Minibinder variants against beta-hydroxyacyl-(acyl-carrier-protein) dehydratase FabA/FabZ

The target is beta-hydroxyacyl-(acyl-carrier-protein) dehydratase FabA/FabZ from Sphingobacteriaceae.

Target sequence: MLKNSLYKIGSFDHQDGIIQASLEINEHHEILKGHFPGQPVLPGACMLQIVKEILENELNQNLRLKIATNLKFLQLIDPQKDNILQLTLNYKLTEDNEISITAGLSSAQTVCFKFQGVFAVVKV

Starting minibinder: MNFPVKKVEVTIDPNPDDPDEIIITIKLTSKDGEVVIMIITMSKERAEALGGEKEVVRQLIEEVIERN

Modelled complex:
């Protein structure tokens, strides 16, 4: 779980299947070690995991990625330049115990990551 | 809960709408017959900054195996 390790949630709003949140990235986190010394980069897999964790926690459900129909990595995120990210997440429950989702992460008003996909709800 | 991988299929193609972009398709099939599909679009330059196409694929597959 990356929450409270890689990122902390700042502002948070959830209304009618729309989540808007600010995230403060721990710029010193070891997962940010990239291919360039002294220039950490948030990995693409972390962006997917952050979206999944926030949705799981907010819905109090365990989720499994079923399809990511659109994963776009538009800009690199360097937390040492700006460690605040803005998350917008829209989801809908579907008939088959699935959740359709679109999400975006932005840094300084630049969209860095877009995700469109489906999670299945996992019963324990 | 780990995804018990049986089969991994990866394709990497140029984006027909933007020659500086690639489209990566990853299909994972579990031993139980479950399927995860990821379709990723990024520039060639950004893929290199993330460690290359193979590294991007590796990290996403690992995320599914460990977190799904």
């Amino acid at each position: 779980m990356l929450k409270n390790s890689l990122y902390k949630i700042g502002s948070f709003d959830h209304q009618d299947g729309i989540i808007q949140a600010s995230l403060e990235i721990n710029e010193h986190h070891e997962i940010l070690k990239g291919h360039f010394p002294g220039q950490p980069v948030l990995p693409g897999a972390c962006m997917l995991q952050i979206v999944k964790e926030i949705l799981e926690n907010e819905l109090n459900q365990n989720l499994r990625l079923k399809i990511a129909t659109n994963l776009k990595f538009l800009q690199l995120i360097d937390p040492q330049k700006d460690n605040i990210l803005q998350l917008t997440l829209n989801y809908k429950l579907t008939e088959d115990n699935e959740i359709s989702i679109t999400a975006g992460l932005s840094s300084a008003q630049t969209v860095c990551f877009k995700f469109q996909g489906v999670f299945a709800v996992v019963k324990v | 809960m780990n995804f018990p991988v049986k089969k991994v299929e990866v394709t990497i193609d140029p984006n027909p709408d933007d020659p500086d972009e690639i489209i990566i398709t990853i299909k994972l099939t579990s031993k139980d017959g479950e399927v995860v599909i990821m379709i990723i679009t990024m520039s060639k330059e950004r893929a290199e900054a993330l460690g290359g196409e193979k590294e991007v694929v590796r990290q996403l597959i690992e995320e599914v195996i460990e977190r799904n």

Every structure and every effect on binding described here is predicted by computation, not measured.

1. Glu63→Phe replaces an acidic residue on the binder's second helix, where it rests against the target's Gln49. The calculation favors this variant, and it becomes the baseline. Phe63 keeps that contact and also reaches the target's Leu48, Lys52 and Leu65, although binder Val36 loses its own contact with Leu65. The likely explanation is that an aromatic ring covers the leucines and the nonpolar stem of the lysine, a surface poorly suited to a carboxylate.

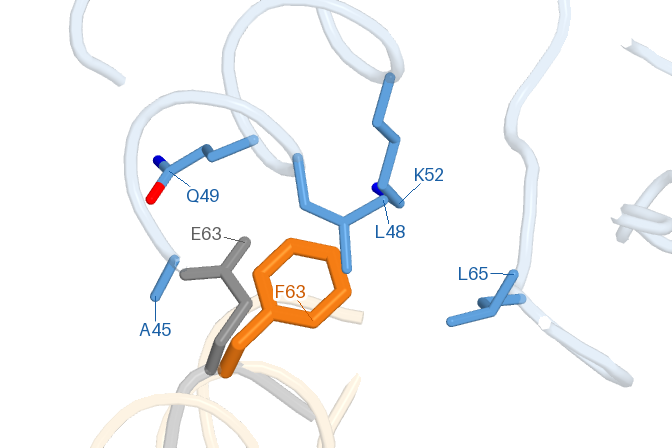
Glu63→Phe, with the old side chain in gray, the new one in orange, and target residues Ala45, Leu48, Gln49, Lys52 and Leu65 in blue. These views use one predicted model apiece and draw its polar contacts as dashes; only those that persist from model to model count as bonds in the text.

2. Val35→Gln puts a polar side chain on the binder's third strand, at a position that only grazes the target's Lys66. The predicted effect is neutral, and the baseline keeps valine. Gln35 is just as marginal a neighbor of Lys66, so the position probably lies too far toward the edge of the interface for this exchange to matter.

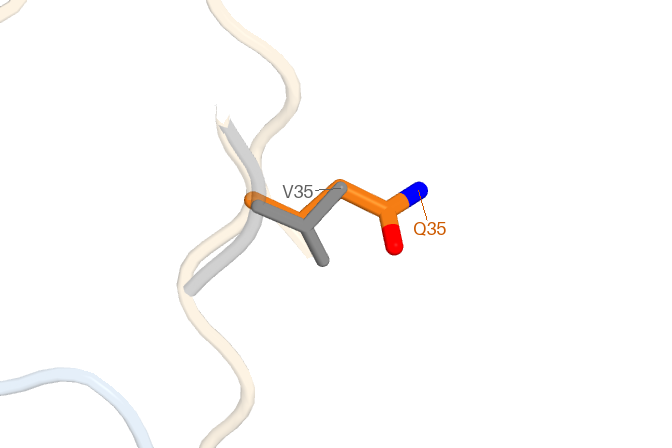
Val35→Gln, with no target residue near enough to be shown.

3. Ile39→Pro alters a third-strand residue whose backbone is hydrogen-bonded to the backbones of the target's Ala68 and Leu71. The result is a large predicted loss, so isoleucine stays. Pro39 touches the target's Ala68 and Thr69 and still bonds to Leu71, but the bond to Ala68 disappears, as does the one between binder Ile37 and target Lys66. Proline has no amide hydrogen to donate and restricts the backbone, which probably disrupts the pairing of binder and target strands.

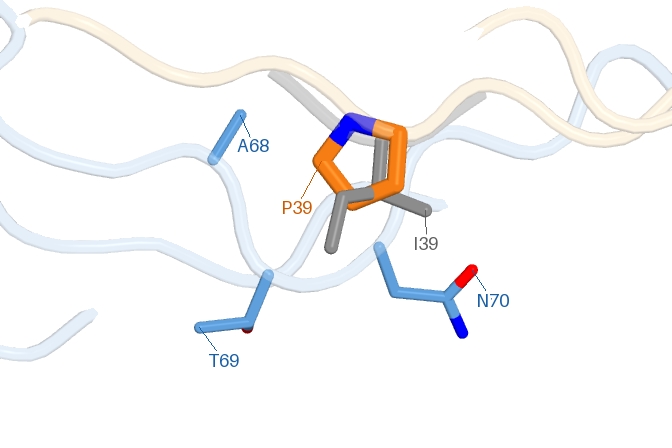
Ile39→Pro beside target residues Ala68, Thr69 and Asn70.

4. Gln59→Tyr introduces a ring on the second helix, where glutamine lightly brushes the target's His35, Pro43, Gly44 and Ala45. This mutation is disfavored by the calculation and is not kept. Tyr59 retains only a faint contact with Ala45. The ring gains no packing in exchange for the flexible polar amide, which may account for the result, though such weak contacts cannot settle the cause.

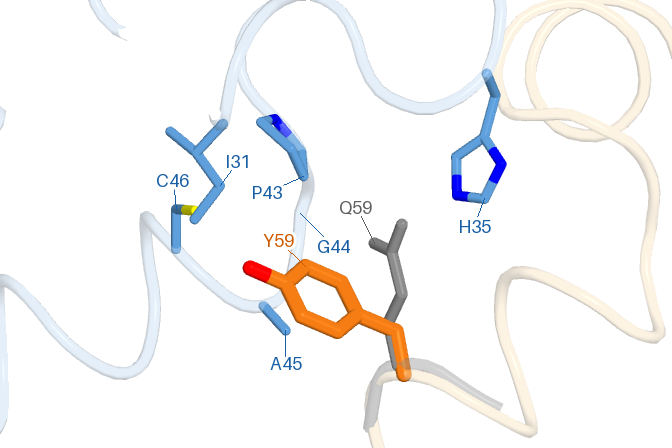
Gln59→Tyr with target residues Ile31, His35, Pro43, Gly44, Ala45 and Cys46.

5. Met38→Trp enlarges a third-strand side chain that nestles among the target's Leu65, Ala68 and Leu71. The predicted effect is strongly negative, and the baseline is unchanged. The variant cannot be placed reliably on the target, so its new contacts are unknown. Plausibly, a space that accommodates slender, flexible methionine has no room for a rigid indole.

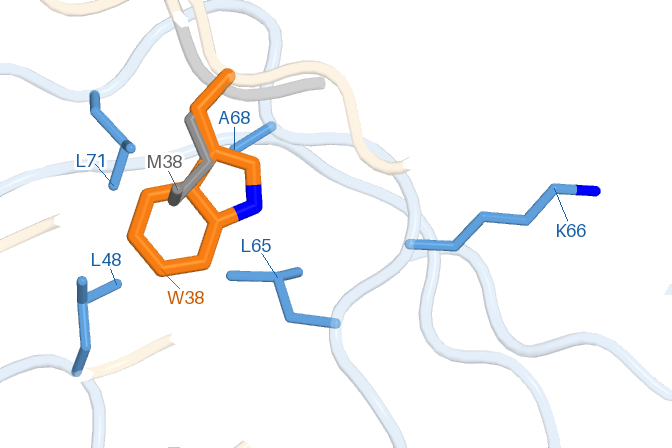
Met38→Trp among target residues Leu48, Leu65, Lys66, Ala68 and Leu71.

6. Asn68→Met changes the binder's C-terminal residue, which lies against the target's Arg64 and Leu65 and hydrogen-bonds to the Leu65 backbone. The calculation heavily disfavors it, and asparagine remains. No trustworthy arrangement of the complex emerges for this variant. Methionine lacks a side-chain amide, so one reasonable inference is that the hydrogen bond helps secure this end of the binder and that nonpolar contact cannot replace it.

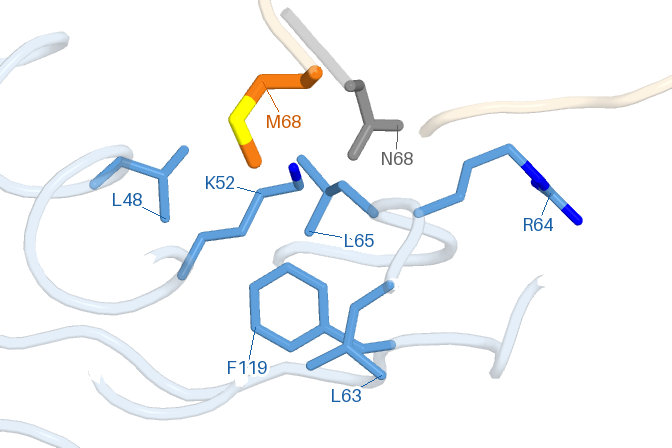
Asn68→Met with nearby target residues, including Lys52, Leu63, Arg64 and Leu65.

7. Ala49→Met lengthens a side chain on the binder's first helix that touches the target's Leu76. There is neither a predicted gain nor a predicted loss to speak of, and alanine is retained. Met49 meets the same leucine and finds no other partner, which suggests that the added length covers little useful surface.

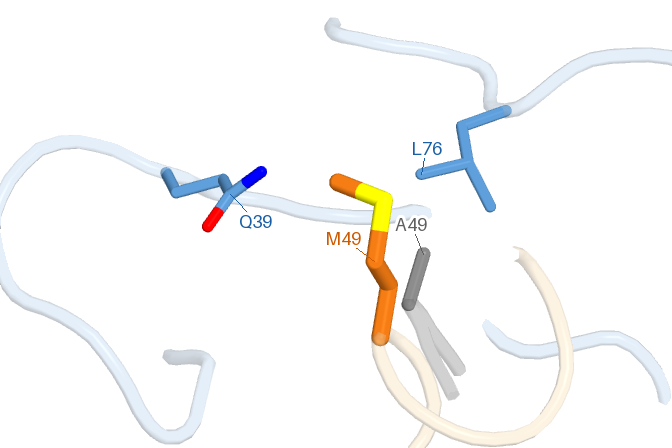
Ala49→Met near target residues Gln39 and Leu76.

8. Ile37→Val trims a third-strand residue whose main chain is hydrogen-bonded to that of the target's Lys66 and Ala68. The calculation rates the variant about level with the baseline, which stands. Val37 makes the same bonds. This position seems to work mainly through its backbone, and both beta-branched residues are well suited to a strand.

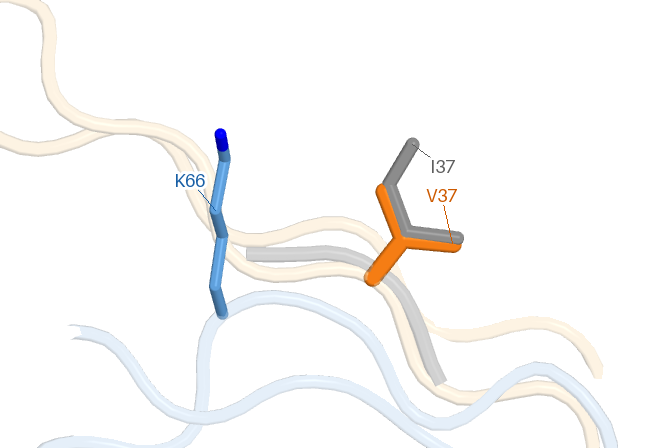
Ile37→Val next to target residue Lys66.

9. Leu60→Phe places a larger hydrophobic residue on the second helix, where leucine contacts the target's Ala45. The predicted effect is positive, and the mutation joins Phe63 in the baseline. Phe60 spreads across the target's Gly44, Ala45, Leu48 and Phe73, while binder Arg46 picks up a hydrogen bond to the backbone of Phe73. The ring probably fills space between the target's helix and strand that leucine leaves open.

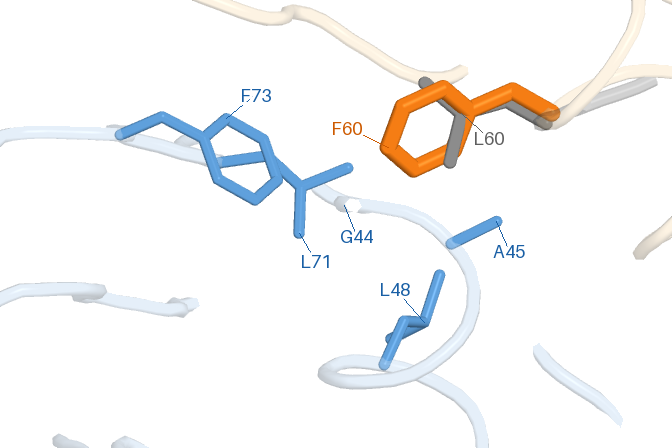
Leu60→Phe with target residues Gly44, Ala45, Leu48, Leu71 and Phe73.

10. Leu50→Phe makes the same exchange on the first helix. In the baseline, Leu50 only skims the target's His35, Val41, Leu42, Pro43, Gly44 and Leu76. The variant brings a predicted gain and is carried forward. Phe50 sits firmly against the target's Val41, Pro43, Gly44, Phe73 and Leu76. Its longer reach and broad face appear to close a gap over this largely nonpolar patch.

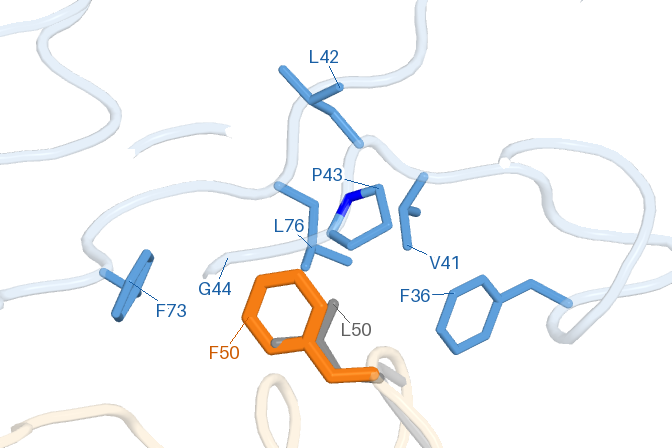
Leu50→Phe among target residues Phe36, Val41, Leu42, Pro43, Gly44, Phe73 and Leu76.

11. Arg46→Ile removes a charge from the first helix. The arginine lies along the target's Phe73, Leu74, Gln75 and Leu76 and hydrogen-bonds to the backbones of Phe73 and Leu74. The mutation is favored by the calculation and enters the baseline. Ile46 touches the same residues without those bonds, and a contact between binder Ile39 and target Thr69 lapses. On this mostly hydrophobic stretch, arginine's bonds may not repay the cost of immobilizing a long side chain and partly shielding its charge from water.

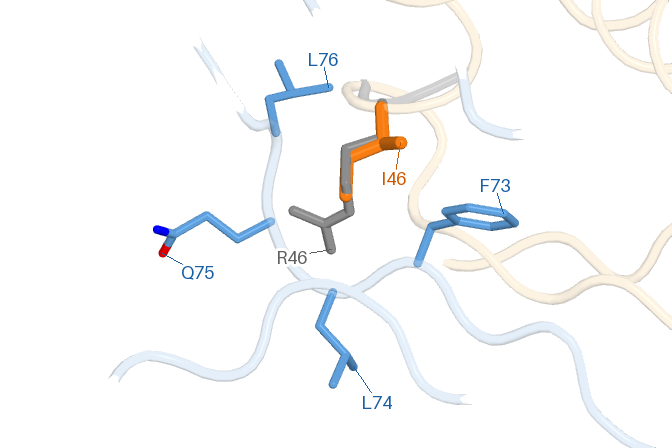
Arg46→Ile alongside target residues Phe73, Leu74, Gln75 and Leu76.

12. Arg67→Glu reverses a charge at the end of the second helix, where arginine leans on the target's Gln49 and hydrogen-bonds through its own backbone to the target's Lys52. Predicted binding is essentially unchanged, so arginine stays. Glu67 preserves both interactions and adds a hydrogen bond to Gln49, and binder Ile39 regains contact with target Thr69. The sign of the charge seems unimportant here, and the new bond may merely replace one with water.

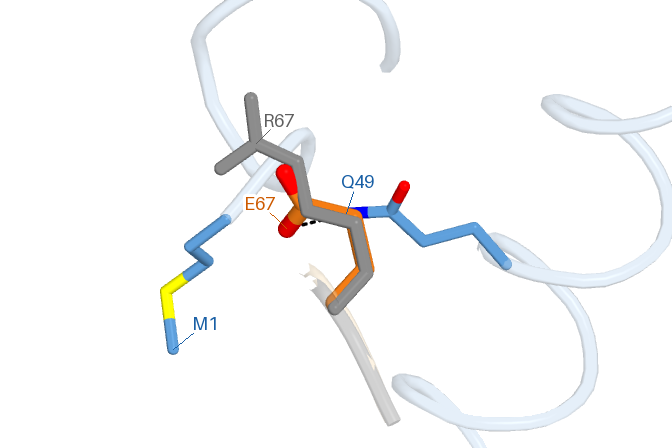
Arg67→Glu with target residues Met1 and Gln49.

13. Phe3→Leu affects the binder's N-terminal loop, where phenylalanine has no lasting contact with the target. The calculation shows no real preference, and the baseline is left as it is. Leu3 also finds no steady partner, consistent with a side chain that lies outside the interface.

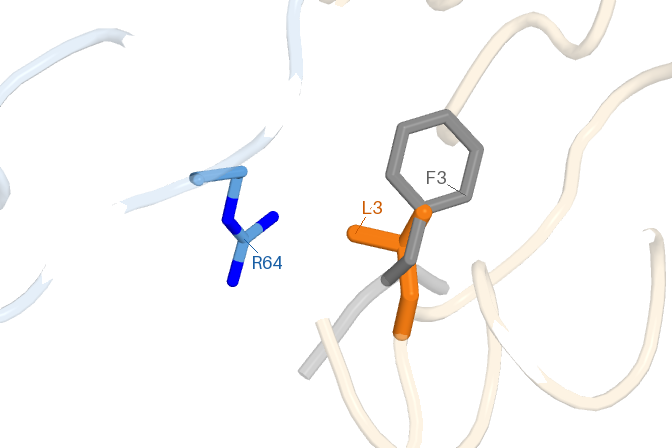
Phe3→Leu shown with target residue Arg64.

14. Asn68→Gln adds a methylene group to the terminal residue, which touches the target's Arg64 and Leu65 and bonds to the Leu65 backbone. The predicted effect is negligible, and the mutation is not adopted. Gln68 reproduces both the packing and the hydrogen bond. Set beside the methionine variant, this suggests that the amide matters more than the exact length of the side chain.

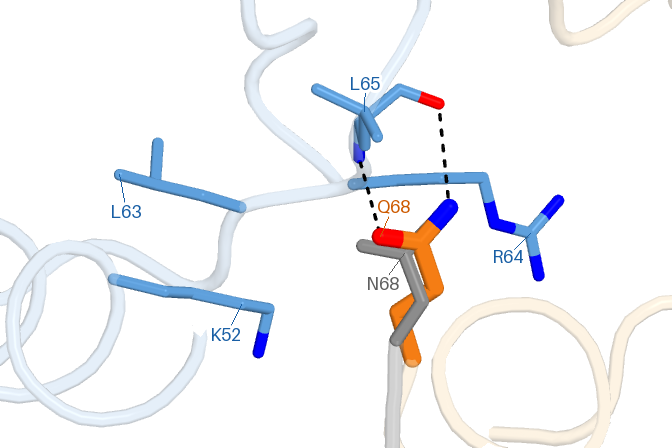
Asn68→Gln beside target residues Lys52, Leu63, Arg64 and Leu65.

15. Ile40→Leu moves the branch point of a third-strand side chain that presses against the target's Leu71 and Phe73. The variant is neither favored nor disfavored by the calculation, and isoleucine remains. Leu40 holds the same partners; elsewhere, binder Ile39 gains contact with target Thr69 and binder Val36 loses contact with target Leu65. Either aliphatic shape apparently serves this surface.

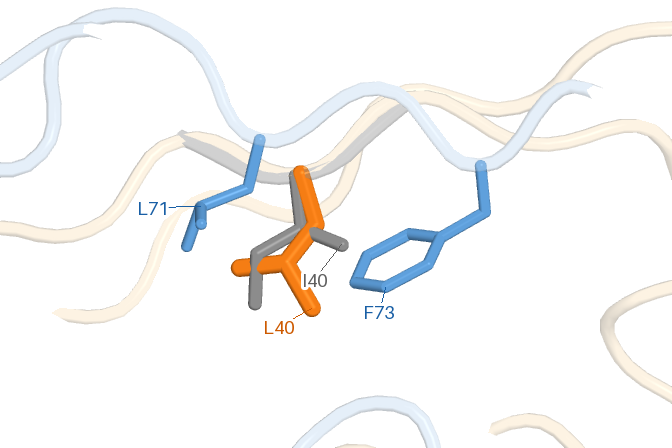
Ile40→Leu against target residues Leu71 and Phe73.

16. Ile40→Arg puts a long, basic side chain in place of the same isoleucine, next to the target's Leu71 and Phe73. A large predicted loss follows, and the baseline stands. Arg40 still reaches both residues, but binder Val36 loses contact with target Leu65, and binder Phe60 loses a contact it makes with target Leu71 in the baseline. The likely cost is a charge held against nonpolar side chains, together with disturbed packing nearby.

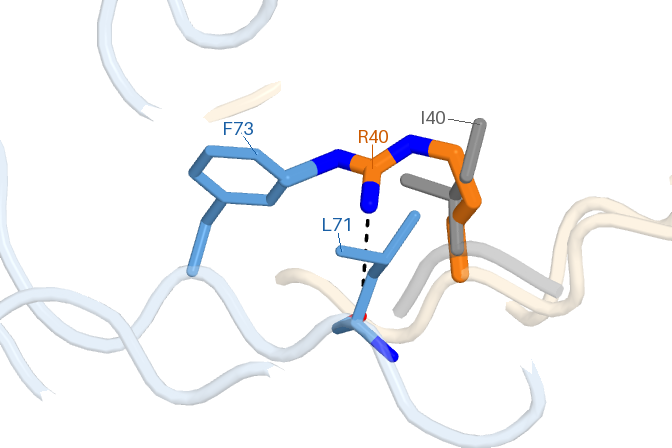
Ile40→Arg against target residues Leu71 and Phe73.

The best design overall combines Arg46→Ile, Leu50→Phe, Leu60→Phe and Glu63→Phe. The calculation strongly favors it over the starting design and predicts its interface with confidence.

Final minibinder: MNFPVKKVEVTIDPNPDDPDEIIITIKLTSKDGEVVIMIITMSKEIAEAFGGEKEVVRQFIEFVIERN

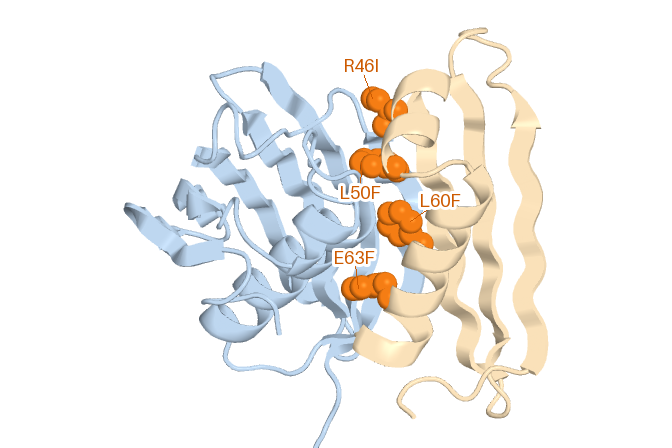
The whole final complex, with the target in pale blue, the binder in pale orange, and the side chains that differ from the start as orange spheres.

The predictions favor a binder that pairs a regular beta strand with the target's strand from Lys66 to Phe73. Binder Ile37, Ile39 and Thr41 supply the backbone hydrogen bonds. Valine does about as well as isoleucine at position 37, whereas proline at 39 is strongly disfavored. The intervening side chains face the target's Leu65, Ala68, Leu71 and Phe73, and do best when hydrophobic and of moderate size: methionine rather than tryptophan at 38, and isoleucine or leucine rather than arginine at 40.

Around that strand, the predicted gains come from hydrophobic residues on the binder's helices. Phenylalanine at 50 covers the target's loop around Val41 and Pro43, at 60 it bridges the target's helix and strand, and at 63 it reaches the target's Leu48 and Leu65. Isoleucine at 46 suits the target's stretch from Phe73 to Leu76 better than arginine does, despite giving up hydrogen bonds. Extra bulk appears useful only where it meets more surface, since methionine at 49 brings no predicted benefit and tyrosine at 59 is disfavored.

The predictions also favor keeping glutamine at binder position 59, which hydrogen-bonds to the target's His35 in the final model, and an amide at 68, where asparagine or glutamine bonds to the backbone of the target's Leu65 and methionine is best avoided. Binder positions 3, 35, 49 and 67 each tolerate the one substitution tried, making them reasonable places to adjust other properties at little expected cost to binding.